Q: The target is an AsnC family transcriptional regulator from Euryarchaeota: MAKSFILVDAEISKIKDVSSELDKTGLEVYPLFGDHDFIVITEFGDSKITANNLLEKIHPIDGVVKTKTLVGSDIS

The starting binder is a nanobody, numbered sequentially like the target: QVQLVESGGGSAQPGGSLRLSCAVSGSYSPILKMGWFRQAPGKQRELVARIRIFNGKANYADSVKGRFTISRDNGWNTVYLQSNSLKPEDSAVYYCNVLVFFEGEEKLGEYWGQGTQVTVSS

In silico complex, binder last:
Amino acid sequence: MAKSFILVDAEISKIKDVSSELDKTGLEVYPLFGDHDFIVITEFGDSKITANNLLEKIHPIDGVVKTKTLVGSDIS
Amino acid sequence: QVQLVESGGGSAQPGGSLRLSCAVSGSYSPILKMGWFRQAPGKQRELVARIRIFNGKANYADSVKGRFTISRDNGWNTVYLQSNSLKPEDSAVYYCNVLVFFEGEEKLGEYWGQGTQVTVSS
Repeated sequence: MAKSFILVDAEISKIKDVSSELDKTGLEVYPLFGDHDFIVITEFGDSKITANNLLEKIHPIDGVVKTKTLVGSDIS
Repeated sequence: QVQLVESGGGSAQPGGSLRLSCAVSGSYSPILKMGWFRQAPGKQRELVARIRIFNGKANYADSVKGRFTISRDNGWNTVYLQSNSLKPEDSAVYYCNVLVFFEGEEKLGEYWGQGTQVTVSS
């Protein structure tokens, strides 16, 4: 099953607050230190429909500026 | 390119202990999580333990909870599985698993080790 993920950009002054709110969602979330602030990982086969449901949990978080949804592949 | 080096497998008696290790080299991209899966003959590969590298939080399969402990070193590139109170049912090939995010390519990579055999005598 292909993994999908959401890249999250947050306001610099609110990164810790966004991190805390993302942790409360129960989603699989990791901090990033490059062009994006967080990555949220999914494992669903129809990643666009599932990602839209997850974005409804992410976008209301104060400090979230932008999200980008991508489909990854299994690499072995 | 990500490379995994597993060690620490072998034979044990029931009630014994083994410590598995997995070192990651090659890539400098952030490692998101590392863990161990196992596969016994005729069975599907199953999660044993997994750890988030950034904060050290771990998850365990119910069958090993309280007996196995996953940990990481200070360098953040080696993970250990301390396997205590071993049972014959723990006999399997154990595989290290690593999840990496390559930010420049915006690509998620999952990598597996070659496997190390753990055998607990009955």

A: Every structure and binding change here comes from a model's prediction of the interface, not from measurement.

Q: How does L108I, in the binder's CDR3, affect recognition of the target?

A: Predicted recognition suffers. L108 rests against target K3, F5 and I41, whereas isoleucine touches F5 and I39. Binder F101 also loses target F5, and a new salt bridge from binder E110 to target K3 doesn't compensate. Leucine's shape probably suits this largely hydrophobic strand surface better.

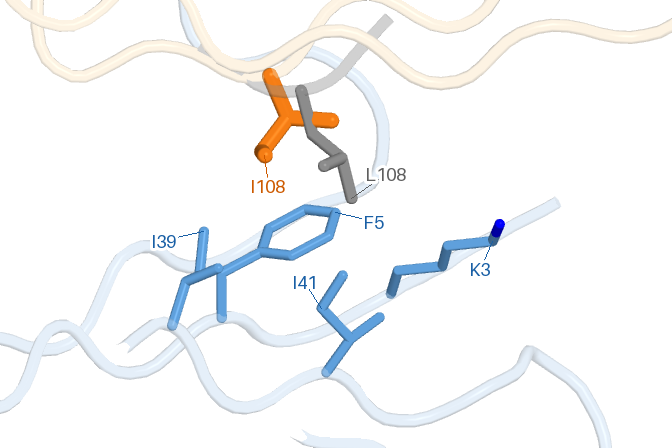
L108I beside target K3, F5, I39 and I41, with the old side chain gray, the new one orange and target residues blue. Here and below, any dashes link polar atoms that lie close in one sampled model; only those that persist from model to model count as bonds in the text.

Q: Is L32I, in CDR1, likely to gain or lose affinity?

A: Likely to lose it. Both side chains lie against target Y30. Binder R50 gains a salt bridge to target E28 and binder Y111 reaches target I75, but binder L108 loses target K3. The position may be sensitive to shape, though these contacts give no clear cause.

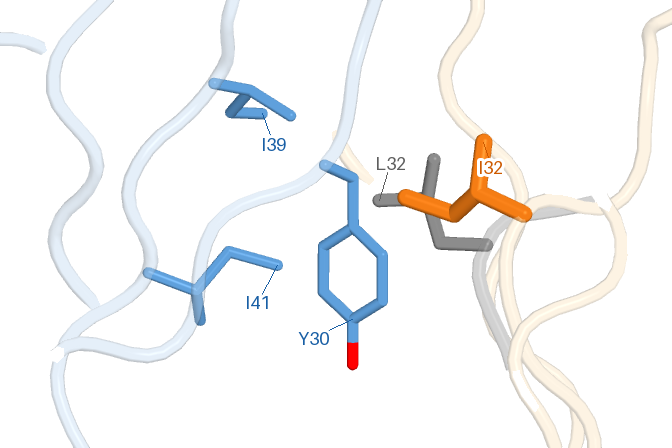
L32I with target Y30, I39 and I41.

Q: Assume L32Y is introduced instead. Is binding predicted to drop?

A: Yes, sharply. The variant cannot be placed on the target with confidence, so there are no new contacts to compare. Tyrosine may be too bulky for the space leucine fills beside target Y30.

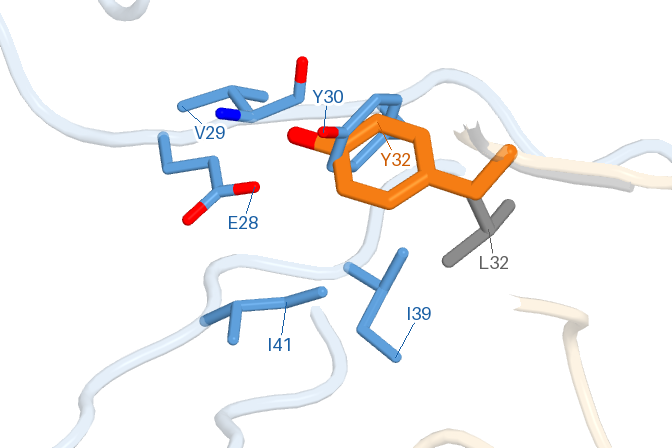
L32Y laid onto the earlier design's pose, with target E28, V29, Y30, I39 and I41.

Q: Would G104R, in CDR3, be a gain or a loss for binding?

A: Neither, by the prediction. Glycine makes no lasting contact with the target, and nor does arginine, so the added charge has no evident partner.

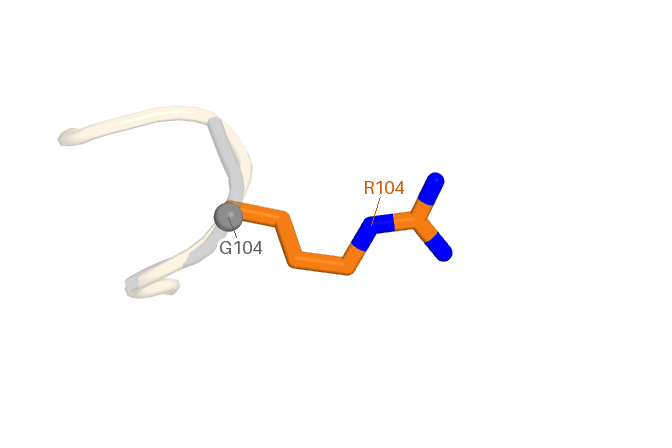
G104R, with no target residue close enough to draw.

Q: What's the verdict on G104E?

A: Neutral, with predicted binding unchanged. Glutamate also stays clear of the target. Since either charge is tolerated, this position probably faces solvent.

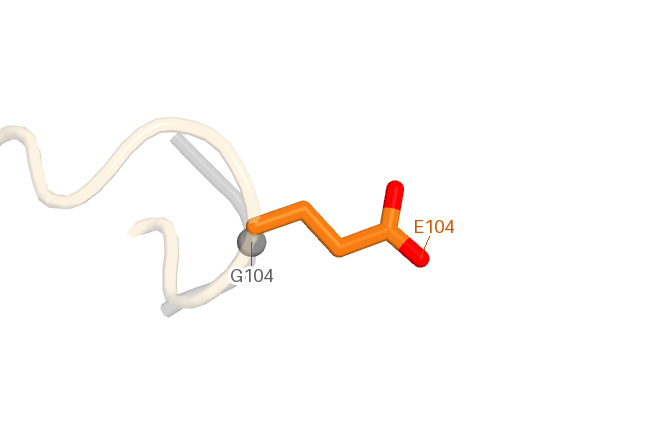
G104E, with no target residue near enough to show.

Q: What does Y111L, also in CDR3, do to recognition?

A: Modelled recognition looks essentially the same. Neither tyrosine nor leucine touches the target consistently, so the aromatic ring seems dispensable. The starting design remains the current lead.

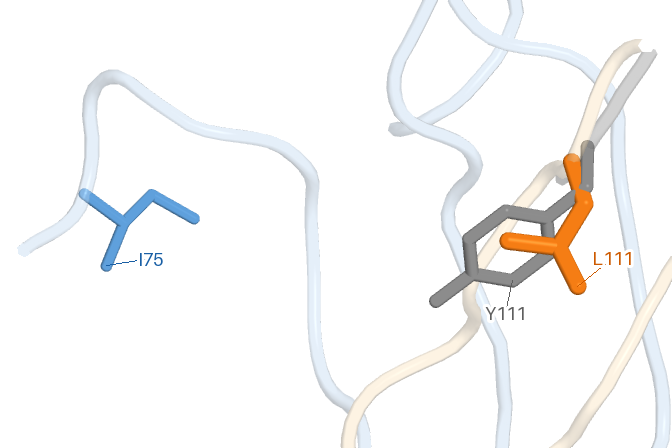
Y111L with target I75.

Q: Is E103L likely to gain or lose affinity?

A: A loss is expected. In CDR3, E103 hydrogen-bonds to the backbone of target loop residues G34 and D35. Leucine's side chain cannot form those bonds and settles against target L32 instead. Even with binder Y111 reaching target I75, hydrophobic contact seems a poor substitute for that polar anchor.

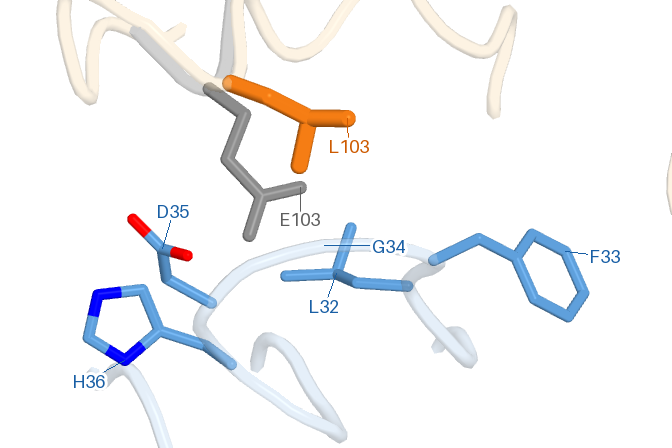
E103L with target L32, F33, G34, D35 and H36.

Q: Suppose the replacement is L108W. Is binding predicted to drop?

A: Yes, it is. Tryptophan keeps target K3 and F5, trades I41 for S73 and D74, and its backbone hydrogen-bonds to that of S73 and I75. Binder L99, F101 and F102 gain contacts too, but F101 leaves target F5. As with isoleucine, disturbed packing around F5 and I41 may outweigh the additions.

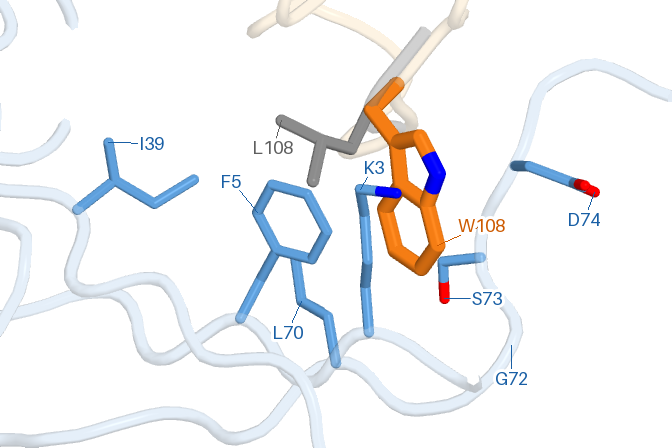
L108W with target K3, F5, I39, L70, G72, S73 and D74.

Q: Would E110D be a gain or a loss?

A: Neither is predicted. This CDR3 glutamate only grazes target K3, I75 and S76, and the shorter aspartate rests on I75. Keeping the charge at the edge of the interface apparently changes little.

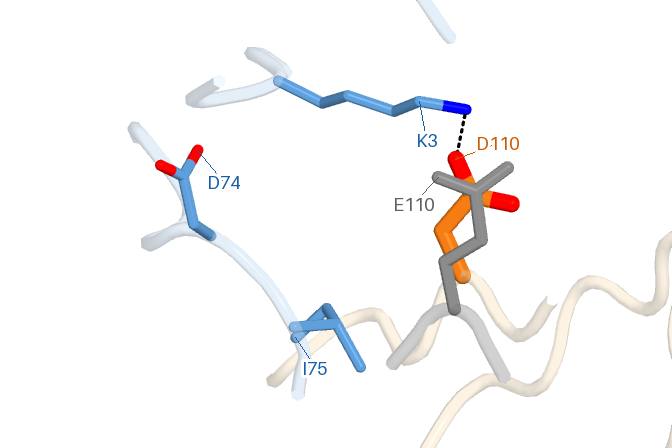
E110D with target K3, D74 and I75.

Q: What's the verdict on K33R, in CDR1?

A: Favourable: predicted binding improves. Lysine forms a salt bridge with target E28 and lies against Y30. Arginine keeps both interactions, packs against E28 as well and hydrogen-bonds to Y30. Its broad, flat guanidinium group probably fits this pair better, despite coming near the positive target K3. The K33R variant becomes the current lead.

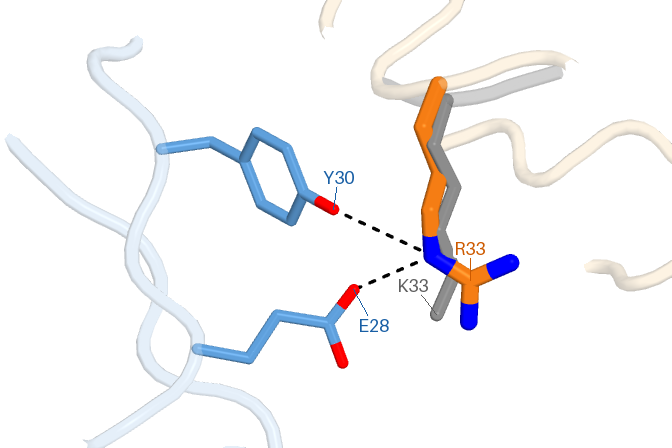
K33R with target E28 and Y30.

Q: Building on that lead, how does E110W affect recognition?

A: It suffers in the prediction. Here E110 touches target K3 and sits near the like-charged D74. Tryptophan removes that charge pairing and contacts K3, I41 and D74, but binder L108 loses target K3 and binder R33 loses its hydrogen bond to target Y30. The large ring may unsettle its neighbours in a way aspartate does not.

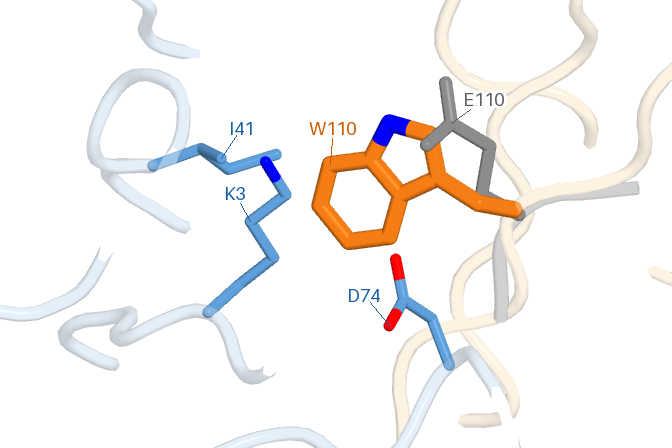
E110W with target K3, I41 and D74.

Q: Is L99D, in CDR3, likely to gain or lose affinity?

A: Likely to lose it. Leucine only brushes target E28, Y30 and I41, while aspartate forms a salt bridge with K3. Binder R33 shifts, gaining target I41 and a salt bridge to E43 but losing its hydrogen bond to Y30, and binder E106 and L108 each lose a contact. A charge in this partly hydrophobic spot may cost more than the new bridges return.

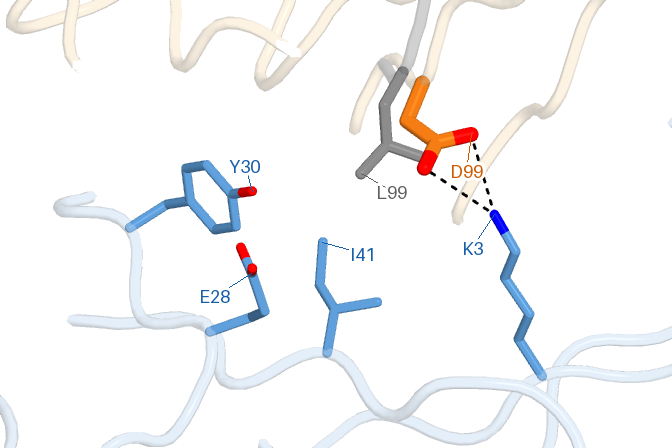
L99D with target K3, E28, Y30 and I41.

Q: Assume R52S is introduced in CDR2. Is binding predicted to drop?

A: No, it's predicted to stay level. Serine touches target Y30, as arginine does. Small gains and losses occur elsewhere, including loss of the hydrogen bond from binder R33 to target Y30. Neither that bond nor a long, positive side chain at 52 looks essential.

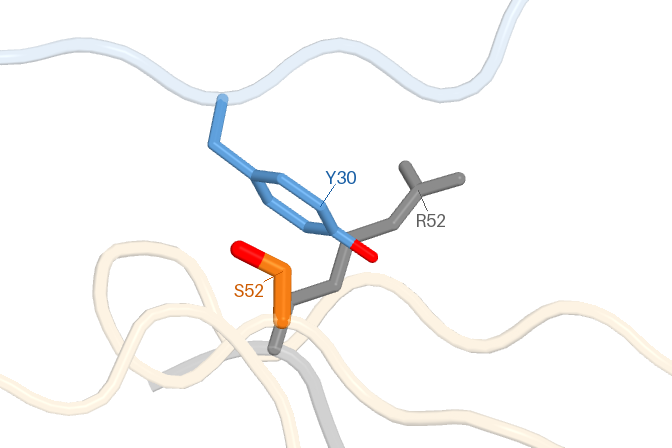
R52S with target Y30.

Q: Would F101Y be a gain or a loss?

A: Neither, as modelled. Both rings reach from CDR3 onto the hydrophobic patch of target F5, L7, L32 and I39. The extra hydroxyl seems to be tolerated without adding anything, and binder E106 slips off target L70 at no evident cost.

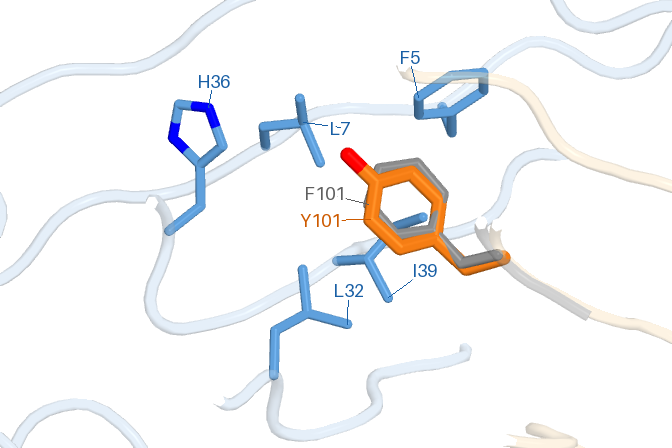
F101Y with target F5, L7, L32, H36 and I39.

Q: What's the verdict on R33Q?

A: Unfavourable, with weaker predicted binding. Glutamine still packs against target Y30 and hydrogen-bonds to it, but gives up the salt bridge and packing with E28. That suggests the positive charge facing E28 matters, and the hydrogen bond alone is not enough.

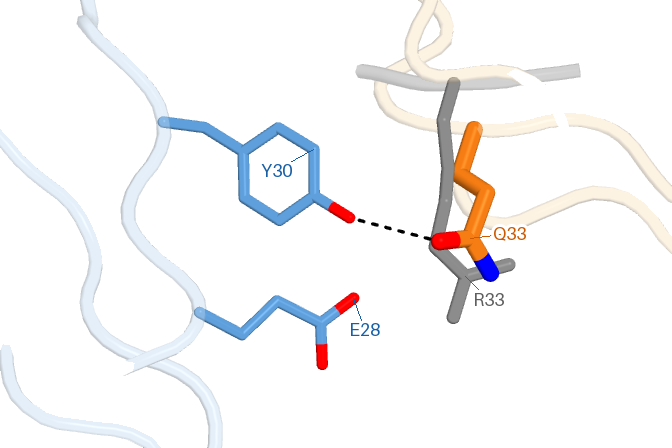
R33Q with target E28 and Y30.

Q: How does L108K affect recognition?

A: Predicted recognition suffers greatly. Lysine touches target K3, S4 and F5 but loses I41, as isoleucine and tryptophan do. It also puts a positive charge on a largely hydrophobic surface beside target K3, which may explain the larger drop. A new hydrogen bond from binder E103 to the backbone of target H36 does not rescue it.

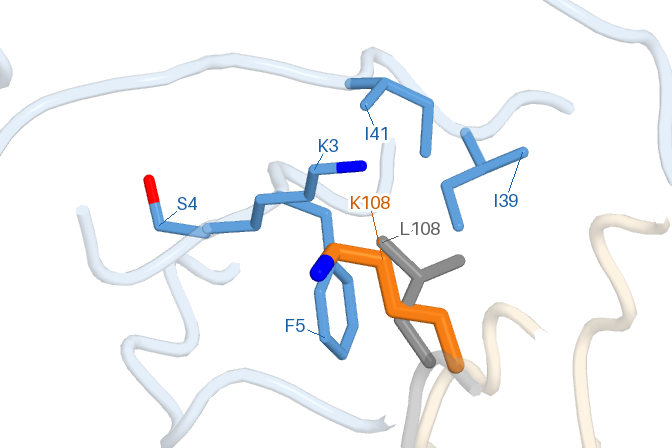
L108K with target K3, S4, F5, I39 and I41.

Q: Is P30Q, in CDR1, likely to gain or lose affinity?

A: Likely to gain it. Proline has no stable contact with the target. Glutamine hydrogen-bonds to the backbone of target P31 and F33 and packs against target L32 and F33, so its amide appears well suited to this exposed backbone. Binder L32 gains target I39 and binder E103 gains packing on target D35. Binder F101 loses target F5 and binder L108 loses target K3, so those contacts are evidently not indispensable. P30Q joins the current lead.

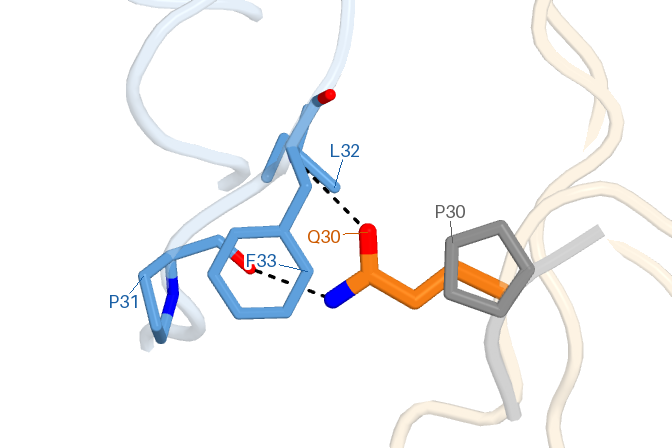
P30Q with target P31, L32 and F33.

Q: Which design is best overall?

A: The one carrying P30Q+K33R. It is predicted to bind far better than the start, although confidence in its modelled interface is only moderate.

Its sequence is: QVQLVESGGGSAQPGGSLRLSCAVSGSYSQILRMGWFRQAPGKQRELVARIRIFNGKANYADSVKGRFTISRDNGWNTVYLQSNSLKPEDSAVYYCNVLVFFEGEEKLGEYWGQGTQVTVSS

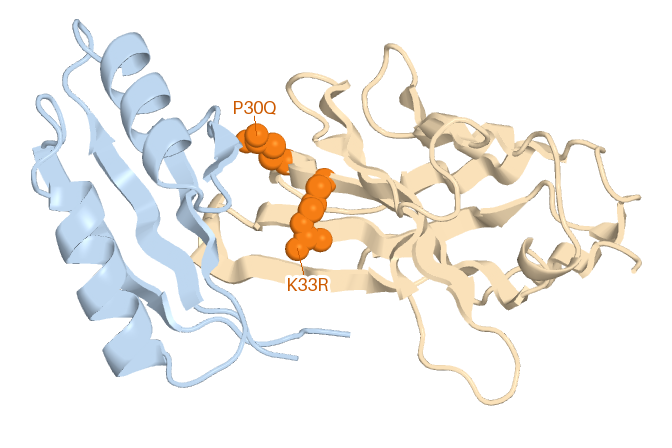
The whole final complex, with the target pale blue, the binder pale orange and the side chains that differ from the start as orange spheres.

Q: What does this target want from a binder?

A: The predictions favour hydrophobic side chains on its strands and polar partners along the neighbouring loops. Binder position 108 does best with leucine, over target F5, I39 and I41, and 101 accepts phenylalanine or tyrosine against target L7, L32 and I39. Leucine is also preferred at binder 32, beside target Y30.

Around that core, they favour arginine at binder 33 for target E28 and Y30, glutamine at 30 for the backbone of target P31 and F33, and glutamate at 103 for the target's G34 and D35 loop. Binder F54 on target Y30 and P31, and binder E106 paired with target K68, also contribute contacts, though neither is varied here. Binder positions 52, 104 and 111 tolerate the replacements tried.

The predictions argue against lysine at 108 and tyrosine at 32 above all. They also disfavour isoleucine at either position, tryptophan at 108 or 110, aspartate at 99, leucine at 103 and losing the positive charge at 33. Extra contacts do not reliably improve predicted binding when the existing fit is disturbed.